# Mutating a nanobody against a Chryseobacterium repeat protein

The target is a tetratricopeptide repeat protein from an unclassified Chryseobacterium, possibly just one domain of it. The site is a mostly helical surface, with some loop, that mixes hydrophobic and charged side chains.

Target sequence: MGRIYFEQLKNYELAKQYFDEAMLCDITNINIPQFYIGCLIANEDFTEAEKLIKYTLKMKGIDKSNIWFYRSLLSEKRGSYMNALKFLKHAEKYCFNSHSLDIVKNRKKFVKSKINKKSKEKRQAI

Starting nanobody (VHH): QVQLVESGGGLVQPGRSLRLSCAASGYSLDYLPMAWYRQAPGKQRELVASIGFYGSTNYADSVKGRFTISRDNGKNTVYLQMNSLKPEDTAVYYCNVRNTDYWGQGTQVTVSS

The two are predicted to dock like this:
């Protein structure tokens, strides 16, 4: 028990050290924060994912559309579809091309359908 | 908007110490990667010390062992402790949110007899 817990803590600290070191080596490499954001969301580390998203949106040269899209996915996983829709509108604002725009628009339709389904279920529960 | 204010610069004799502070108003520095840069007259701005998103520190070779970057989240402040100061440390010191356009206005450090 204690040995396994210690090794897990050591690996977690190493992952954090590797992130900080990688960001030193490439001041403009936006792929590193995006990869870590995806991992944190998948692991349901929502507080850490939100912190990294907020920093990454401040970075120079960042693809803001992609980061806002990740923020919308985080909100969906937390069950906050209204916030997810809000963040998708930000992602749409920063889209560079029609392919990315179509992806965002399709996700907006999906999230809107979830909101409407919840409203319909609420009215029918009487 | 991010606004950073440096303080703690001044004129000191060689071998003395100074502590620079970088404070932010209206937002938290808690997890933000921060750096101290310096620029001497006629020279390019150079990285002096940094603290990463997860707290790892890095230093320029010229200051390693003499300078320490640290963070106090309770005071929303990042520090640069500068020990054993040398005349070549004379510069304007700037704090910056790493990899962003958010810079302070700078504080002058002068090390002279």
């Amino acid at each position: 028990m204690g040995r396994i817990y210690f090794e897990q803590l050591k690996n977690y600290e190493l992952a954090k050290q590797y992130f900080d070191e990688a960001m030193l080596c490439d001041i403009t490499n936006i792929n590193i924060p995006q990869f870590y954001i995806g991992c944190l969301i998948a692991n349901e580390d929502f507080t850490e994912a939100e912190k990294l998203i907020k920093y990454t949106l401040k970075m120079k040269g960042i693809d803001k559309s992609n980061i806002w899209f990740y923020r919308s996915l985080l909100s969906e996983k937390r069950g906050s579809y209204m916030n997810a829709l809000k963040f998708l509108k930000h992602a749409e604002k920063y889209c560079f091309n029609s392919h990315s725009l179509d992806i965002v628009k399709n996700r907006k339709k999906f999230v809107k359908s979830k909101i409407n389904k919840k409203s319909k279920e609420k009215r029918q529960a009487i | 908007q991010v606004q950073l204010v440096e303080s703690g610069g001044g004129l000191v004799q060689p071998g003395r110490s100074l502590r620079l502070s970088c404070a932010a108003s209206g937002y938290s520095l808690d997890y933000l990667p921060m750096a101290w840069y310096r620029q001497a007259p006629g020279k390019q701005r150079e990285l002096v010390a940094s603290i990463g998103f997860y707290g790892s520190t890095n230093y320029a070779d010229s200051v390693k062992g003499r300078f320490t970057i640290s963070r106090d989240n309770g005071k929303n402040t990042v520090y640069l402790q500068m020990n054993s100061l040398k005349p070549e440390d004379t510069a304007v010191y700037y704090c910056n949110v790493r990899n962003t356009d958010y810079w302070g206005q700078g504080t002058q450090v002068t090390v002279s007899s």

Residues are numbered sequentially along each chain, without an antibody numbering scheme. All structures were modelled, and each mutation's effect was inferred from the predicted interface rather than measured. Every design was built on and compared with the parent, meaning the best design up to then. Mutations are always in the nanobody, and target residues are labelled as such.

## CDR2 and CDR3 around target Asp20 and Leu24

The first design was Asn58→Phe + Arg98→Pro. Asn58 had rested against target Leu24, and Arg98 had made a backbone hydrogen bond to target Tyr55. Binding-wise, the variant was predicted to be improved, and it became the parent. Phe58 stayed on target Leu24, while Pro98 kept the backbone bond and added contact with target Ile27. Both put nonpolar surface against aliphatic side chains, so either could have helped.

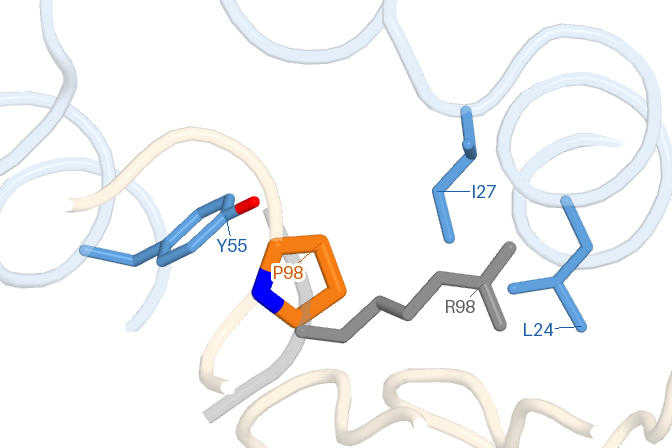
Arg98→Pro near target Leu24, Ile27 and Tyr55, with the old side chain gray, the new one orange and target residues blue. The close-ups each come from a single predicted structure, whose polar contacts are dashed; the text follows the consensus of the predictions, so the two can differ.

In Gly52→Val + Ser56→Tyr, the glycine had only grazed target Asp20, Met23 and Leu24, while the serine had hydrogen-bonded to target Asp20 through side chain and backbone. The predicted outcome was a large loss of affinity. No reliable binding mode emerged, so it is only a guess that the larger residues crowded this closely fitted turn.

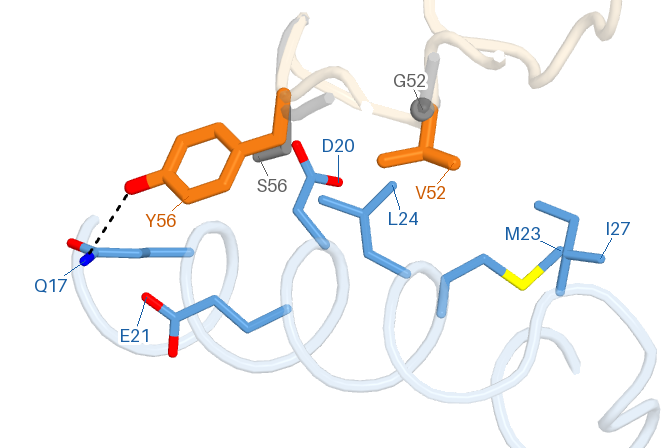
Gly52→Val + Ser56→Tyr near target Asp20, Met23 and Leu24.

Tyr54→Asn + Ser56→Asn changed the same serine and a tyrosine that had touched target Lys16, Phe19 and Asp20 and hydrogen-bonded to target Glu48. This design was expected to bind far more weakly than the parent, and could not be placed with confidence. Asparagine can form hydrogen bonds, but probably lacked the tyrosine's reach and the serine's geometry.

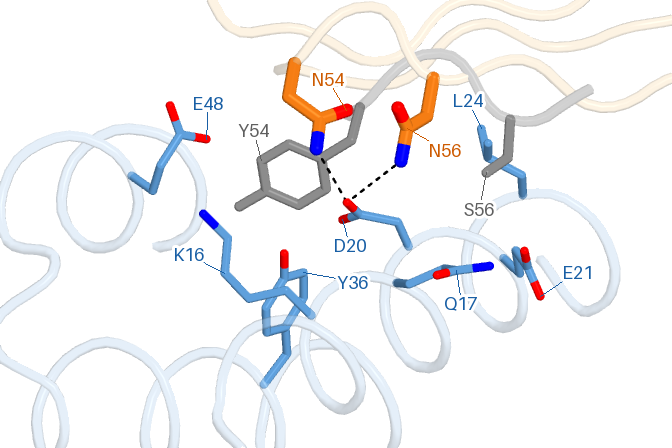
Tyr54→Asn + Ser56→Asn near target Lys16, Asp20 and Glu48.

## CDR1 and its neighbours, from target Met23 to Lys60

Tyr31→Phe + Pro33→Ser replaced a tyrosine lying against target Lys51 and a proline touching target Met23 and Tyr55. Modelled binding was severely impaired. The nanobody shifted, with Phe31 meeting target Phe19, Lys51 and Leu52, and Ser33 moving to target Leu24. Losing proline's rigid, nonpolar ring may have unseated the loop.

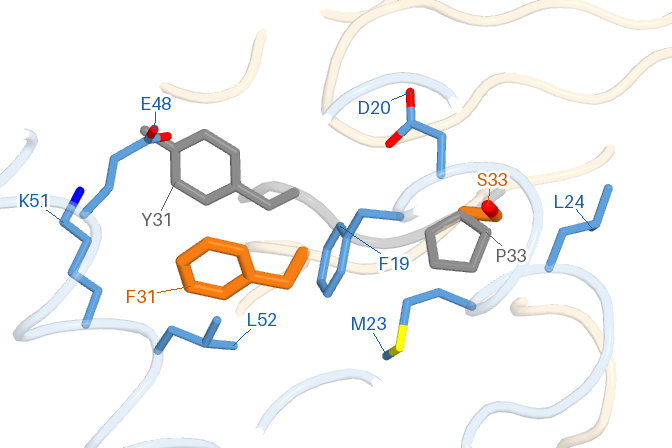
Tyr31→Phe + Pro33→Ser near target Met23, Leu24 and Lys51, with the old binder laid onto the new pose.

Tyr31→Phe + Asn99→Gly paired the same CDR1 mutation with one in CDR3. Asn99 had touched target Ile30 and Met59 and hydrogen-bonded to the backbones of target Ile27 and Lys60. The prediction was essentially no change in affinity, and the parent was kept. Phe31 contacted target Glu48, Lys51 and Leu52, while Gly99 retained only the backbone bond to target Lys60. A gain and a loss may have cancelled, and the result made Ser33 the likelier problem in the previous design.

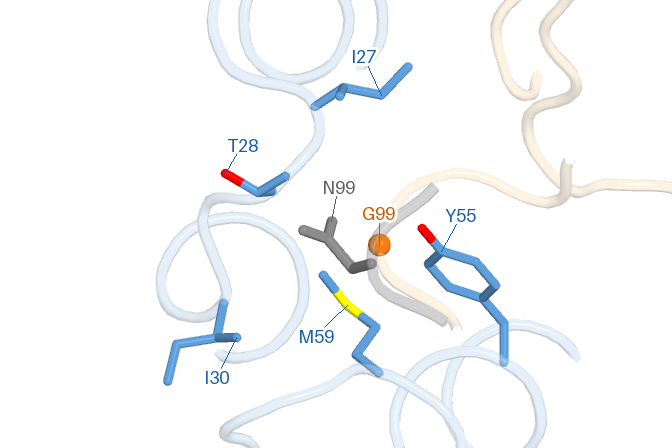
Asn99→Gly near target Ile27, Ile30 and Met59.

Pro33→Glu + Tyr102→Phe altered the proline on target Met23 and Tyr55 and a tyrosine lying against target Lys58. The variant came out as a far weaker predicted binder, with no dependable placement. Putting a charge into a hydrophobic contact seemed more likely to be costly than removing a hydroxyl, though the two were not separated.

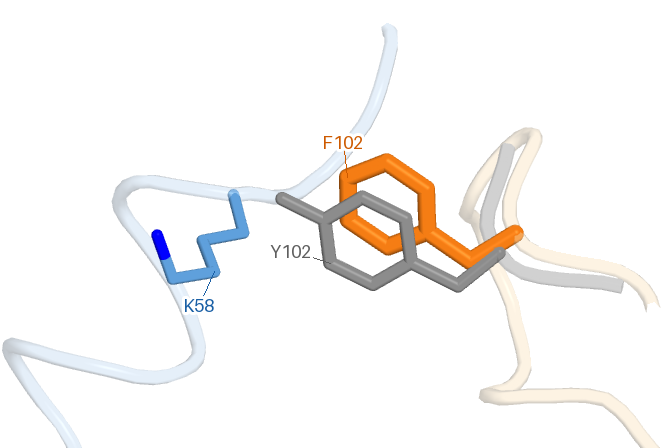
Tyr102→Phe beside target Lys58, with the variant laid onto the parent's pose.

## CDR1 and CDR2 between the target helices

Next was Tyr31→Trp + Phe53→Leu. Tyr31 had contacted target Lys51, and Phe53 had sat among target Phe19, Met23, Leu52 and Tyr55. Computed binding improved, making this the new parent. Trp31 spread across target Glu48, Lys51 and Leu52, while Leu53 kept target Phe19 and Met23 and the backbone bond to target Asp20. Nanobody Tyr54 also gained a hydrogen bond to target Tyr36. The larger ring and smaller neighbour may have shared the space better.

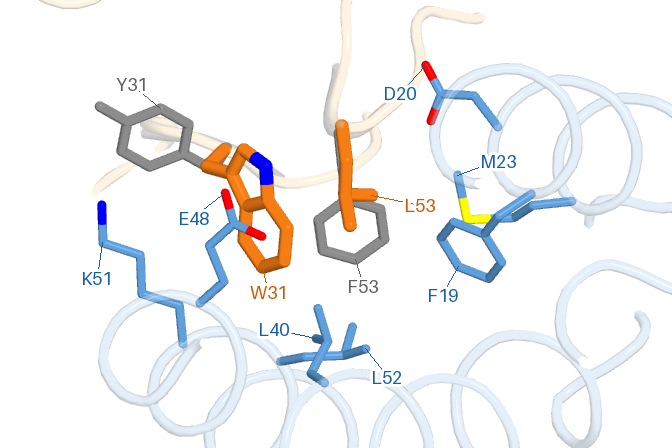
Tyr31→Trp + Phe53→Leu near target Phe19, Met23, Lys51 and Leu52.

For Ile51→Leu + Tyr54→Asp, the isoleucine had been marginal to target Leu24, whereas the tyrosine had touched target Lys16, Phe19 and Asp20 and hydrogen-bonded to target Tyr36 and Glu48. A steep loss of affinity was predicted, and no trustworthy complex resulted. Aspartate would bring negative charge near target Asp20 and Glu48, making it the more plausible cause.

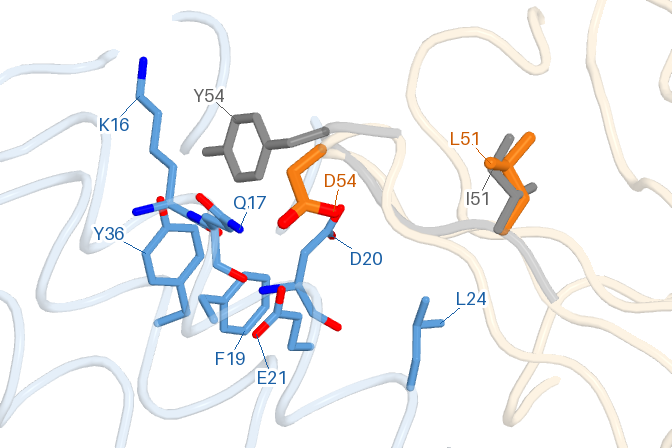
Ile51→Leu + Tyr54→Asp near target Lys16, Asp20, Leu24 and Tyr36, with the variant laid onto the parent's pose.

Trp31→Phe + Phe58→Leu shrank the residue covering target Glu48, Lys51 and Leu52 and the one on target Leu24. The design was modelled as a stronger binder and took over as parent. Phe31 kept those partners and added target Leu40, and Leu58 stayed on target Leu24. Nanobody Asp30 also settled against target Lys51, and Leu53 against target Tyr36. The smaller side chains probably allowed a closer fit, though neither can take sole credit.

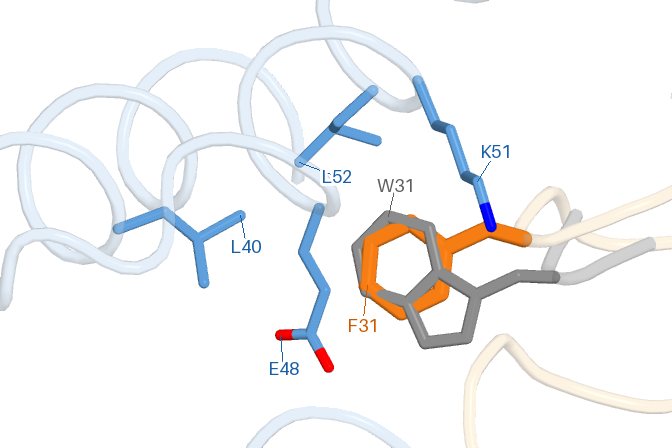
Trp31→Phe near target Leu40, Glu48, Lys51 and Leu52.

## The face around target Met23 and Leu24

Pro33→Phe + Leu58→Arg changed the contacts with target Met23 and Tyr55 and with target Leu24, respectively. Predicted binding was impaired. Phe33 touched target Asp20, Met23 and Leu24 but left target Tyr55, and Arg58 reached target Leu24 and Cys25. Nanobody Leu53 lost target Met23, suggesting that the added bulk disturbed existing packing.

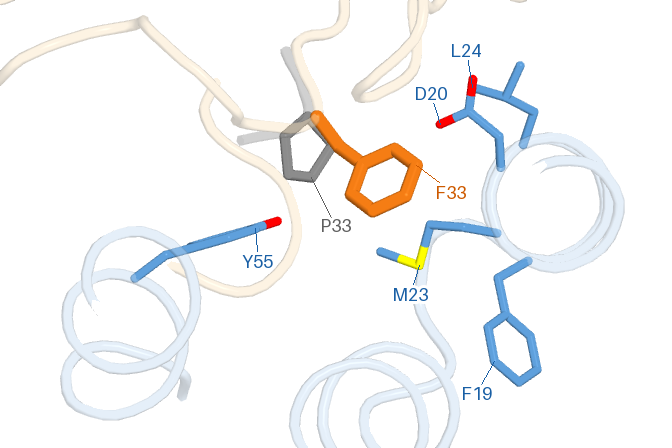
Pro33→Phe near target Asp20, Met23, Leu24 and Tyr55.

Ser56→Arg + Pro98→Asn replaced the serine bonded to target Asp20 and the proline against target Ile27. The computed outcome was a major loss of affinity. Arg56 formed a salt bridge with target Glu21 but gave up the side-chain hydrogen bond to target Asp20, while Asn98 kept proline's partners. An exposed salt bridge was probably poor compensation for that bond, and CDR3 may also have loosened.

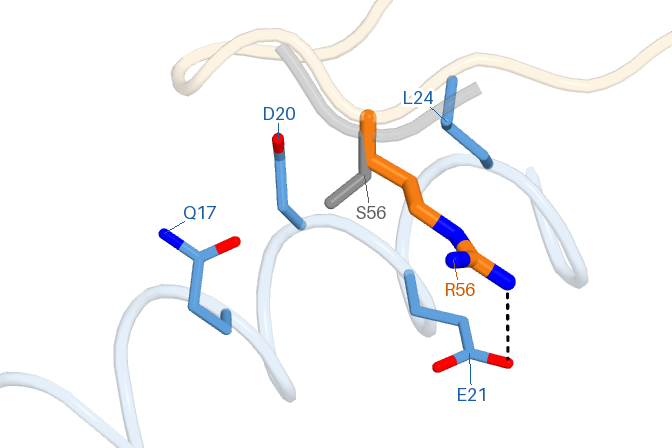
Ser56→Arg near target Asp20, Glu21 and Leu24.

In Gly52→Ser + Leu58→Asn, the glycine had skimmed target Asp20, Met23 and Leu24, and the leucine had leaned on target Leu24. The variant was expected to be a much weaker binder, and its position was unresolved. Asn58 had been compatible with the starting complex, which cast suspicion on adding even a small side chain at 52.

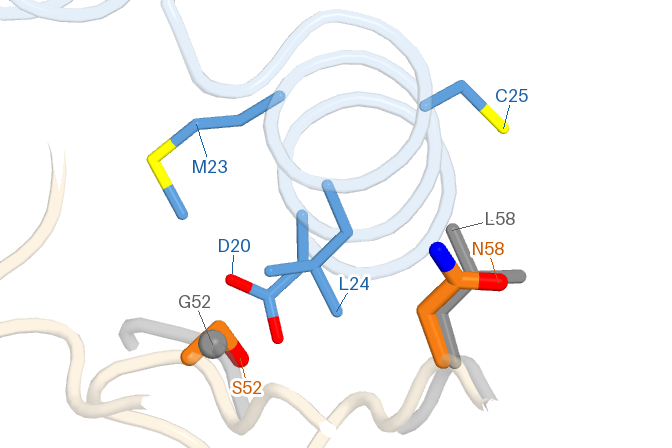
Gly52→Ser + Leu58→Asn near target Asp20, Met23 and Leu24, with the variant laid onto the parent's pose.

Gly52→His + Leu58→Phe revisited the same pair of residues facing target Leu24. Binding was badly impaired in the model. His52 contacted target Met23, Leu24 and Ile27, but Phe58 now only brushed target Leu24, and nanobody Leu53 lost target Met23. Since earlier parents had carried Phe58, the histidine probably wedged the surfaces apart.

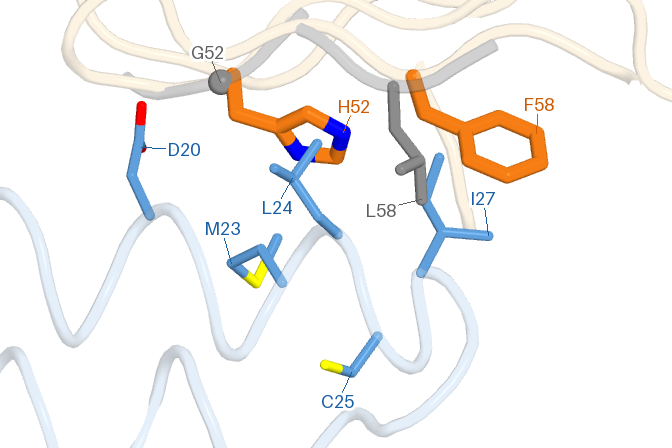
Gly52→His + Leu58→Phe near target Met23, Leu24 and Ile27.

## Contacts with target Tyr36, Lys51 and Lys58

Tyr54→Ser + Asn99→Val removed the ring bonded to target Tyr36 and Glu48 and the amide bonded to the backbone of target Ile27. Predicted affinity fell sharply. Ser54 still bonded to target Asp20 and Tyr36 but lost target Lys16 and Glu48. Val99 touched target Ile27, Tyr55 and Met59 without the bonds to target Ile27 or Lys60. Weakening two separate polar anchors could explain the drop.

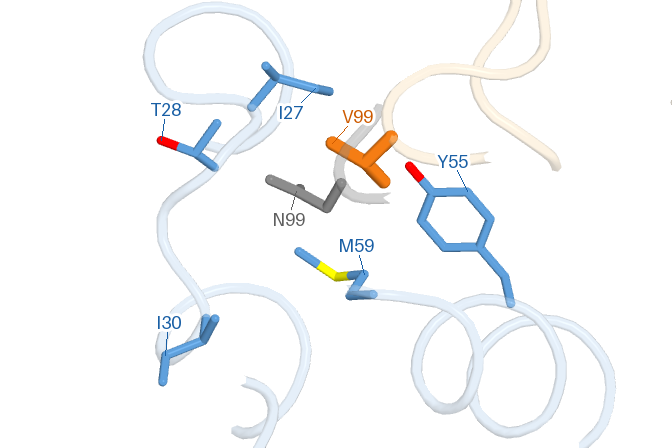
Asn99→Val near target Ile27, Tyr55 and Met59.

Phe31→Ile + Tyr102→Trp exchanged the ring among target Leu40, Glu48, Lys51 and Leu52 and the one on target Lys58. This was modelled as a far weaker binder. Trp102 stayed on target Lys58, but Ile31 reached only target Lys51 and Lys54, and nanobody Asp30 lost its salt bridge to target Lys51. The short, branched isoleucine apparently could not fill the space an aromatic ring had occupied.

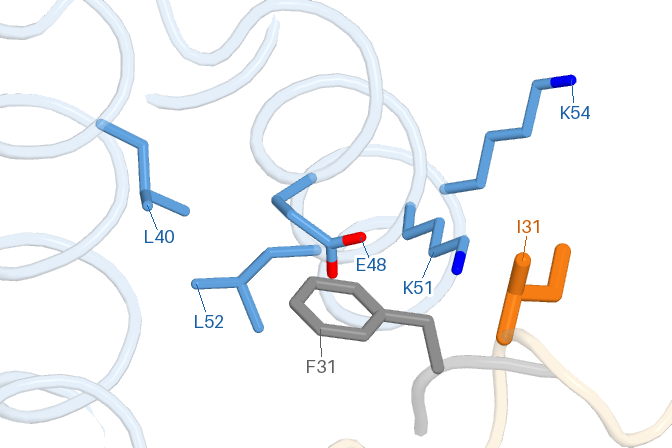
Phe31→Ile near target Leu40, Lys51, Leu52 and Lys54.

Tyr27→Asp + Leu53→Arg put charges in place of a tyrosine against target Lys58 and a leucine among target Phe19, Met23 and Tyr36. Computed binding was greatly impaired. Asp27 formed a salt bridge with target Lys58 and Arg53 one with target Glu48, but position 53 lost its hydrophobic partners. That packing was probably worth more than the new ion pairs.

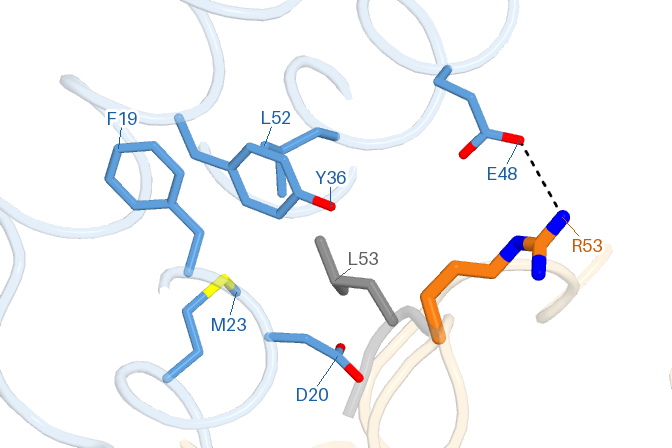
Leu53→Arg near target Phe19, Met23, Tyr36 and Glu48.

## The three loops around target Tyr55 and Asp20

In Pro98→Tyr + Tyr102→Arg, the proline had touched target Ile27 and the tyrosine target Lys58. The predicted outcome was a loss of affinity. Tyr98 kept the backbone bond to target Tyr55 and added target Leu24, whereas Arg102 made no lasting contact. Repulsion from target Lys58 may have contributed, as may the loss of proline's rigidity.

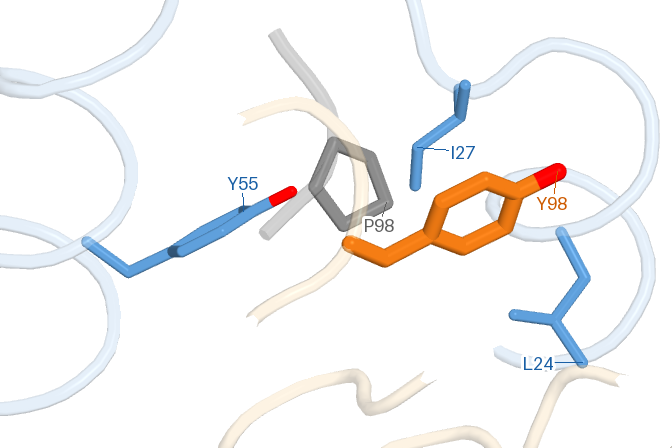
Pro98→Tyr near target Leu24, Ile27 and Tyr55.

Pro33→Leu + Tyr54→Ala changed the proline on target Met23 and Tyr55 and the tyrosine spanning target Lys16, Asp20, Tyr36 and Glu48. The variant was predicted to bind more weakly. Leu33 touched target Leu24, Ile27 and Tyr55 but not Met23, and Ala54 held only target Asp20. Losing the ring and hydroxyl probably hurt, but the contacts did not explain why the drop was milder than in the Ser54 design.

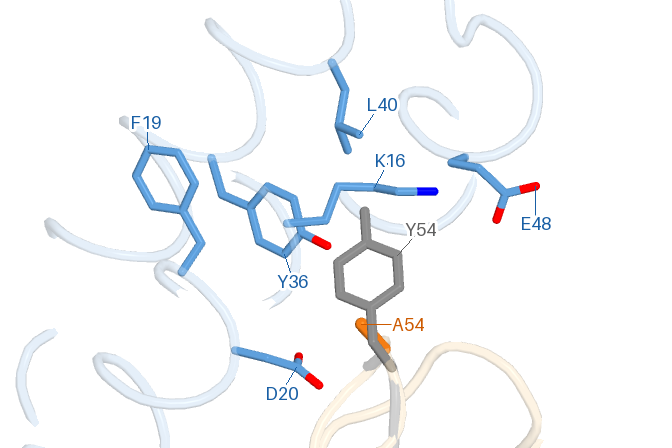
Tyr54→Ala near target Lys16, Asp20, Tyr36 and Glu48.

Gly52→Ala + Leu53→Phe enlarged the glycine beside target Asp20 and Leu24 and the leucine among target Phe19, Met23 and Tyr36. Modelled binding was heavily impaired. The nanobody shifted, Ala52 pressed against target Asp20 and Leu24, and Phe53 kept only its backbone bond to target Asp20. Phe53 had packed well alongside glycine in earlier parents, so even a methyl at 52 may have been too much.

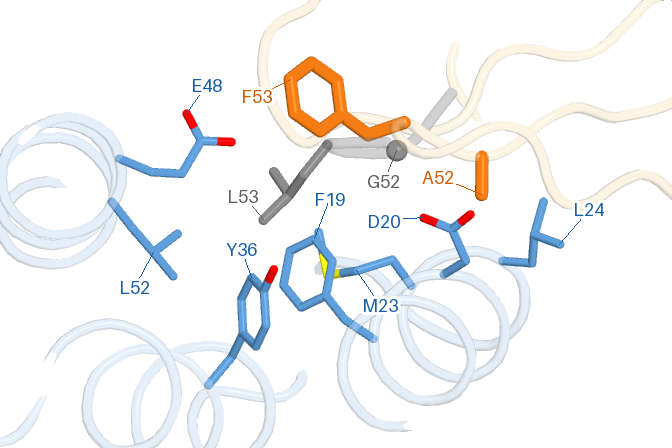
Gly52→Ala + Leu53→Phe near target Phe19, Asp20, Met23 and Leu24.

## What this target wants from a binder

The best design overall was the parent produced by Trp31→Phe + Phe58→Leu. It carried Tyr31→Phe + Phe53→Leu + Asn58→Leu + Arg98→Pro relative to the start, and was predicted to bind far better, with a confidently modelled interface.

Best sequence: QVQLVESGGGLVQPGRSLRLSCAASGYSLDFLPMAWYRQAPGKQRELVASIGLYGSTLYADSVKGRFTISRDNGKNTVYLQMNSLKPEDTAVYYCNVPNTDYWGQGTQVTVSS

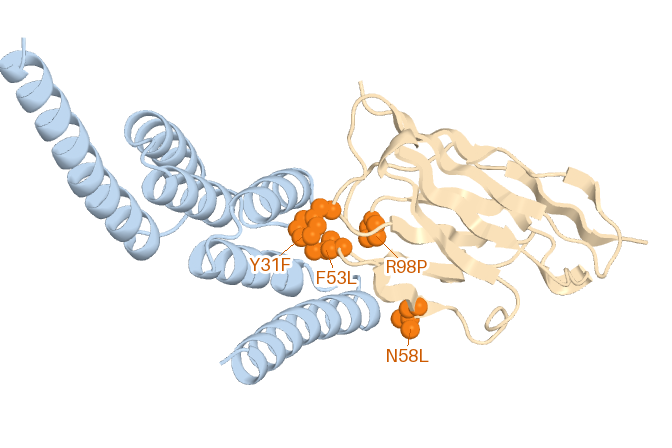
The whole final complex, with the target pale blue, the binder pale orange and side chains that differ from the start as orange spheres.

Mutations came in pairs, so preferences at single positions are inferences. In CDR2, the predictions favored a compact turn around target Asp20, held by backbone hydrogen bonds from residues 53 to 56 and by the Ser56 hydroxyl. They favored glycine at 52, leucine at 53 against target Phe19, Met23 and Tyr36, and tyrosine at 54 to reach target Tyr36 and Glu48. Leucine at 58 suited target Leu24.

In CDR1, they favored an aromatic at 31, with phenylalanine fitting among target Leu40, Glu48, Lys51 and Leu52. Asp30 paired with target Lys51, and Pro33 sat on target Met23 and Tyr55. In CDR3, the best design placed Pro98 against target Ile27, Asn99 and Asp101 by target Lys60, and Tyr102 along target Lys58, although a design with Gly99 had matched its parent.

The predictions argued against any side chain at 52, replacing Pro33, shortening Tyr54, enlarging Ser56, or putting charge into the hydrophobic contacts. Above all, they favored a close fit, and new salt bridges never made up for disturbed packing or lost hydrogen bonds.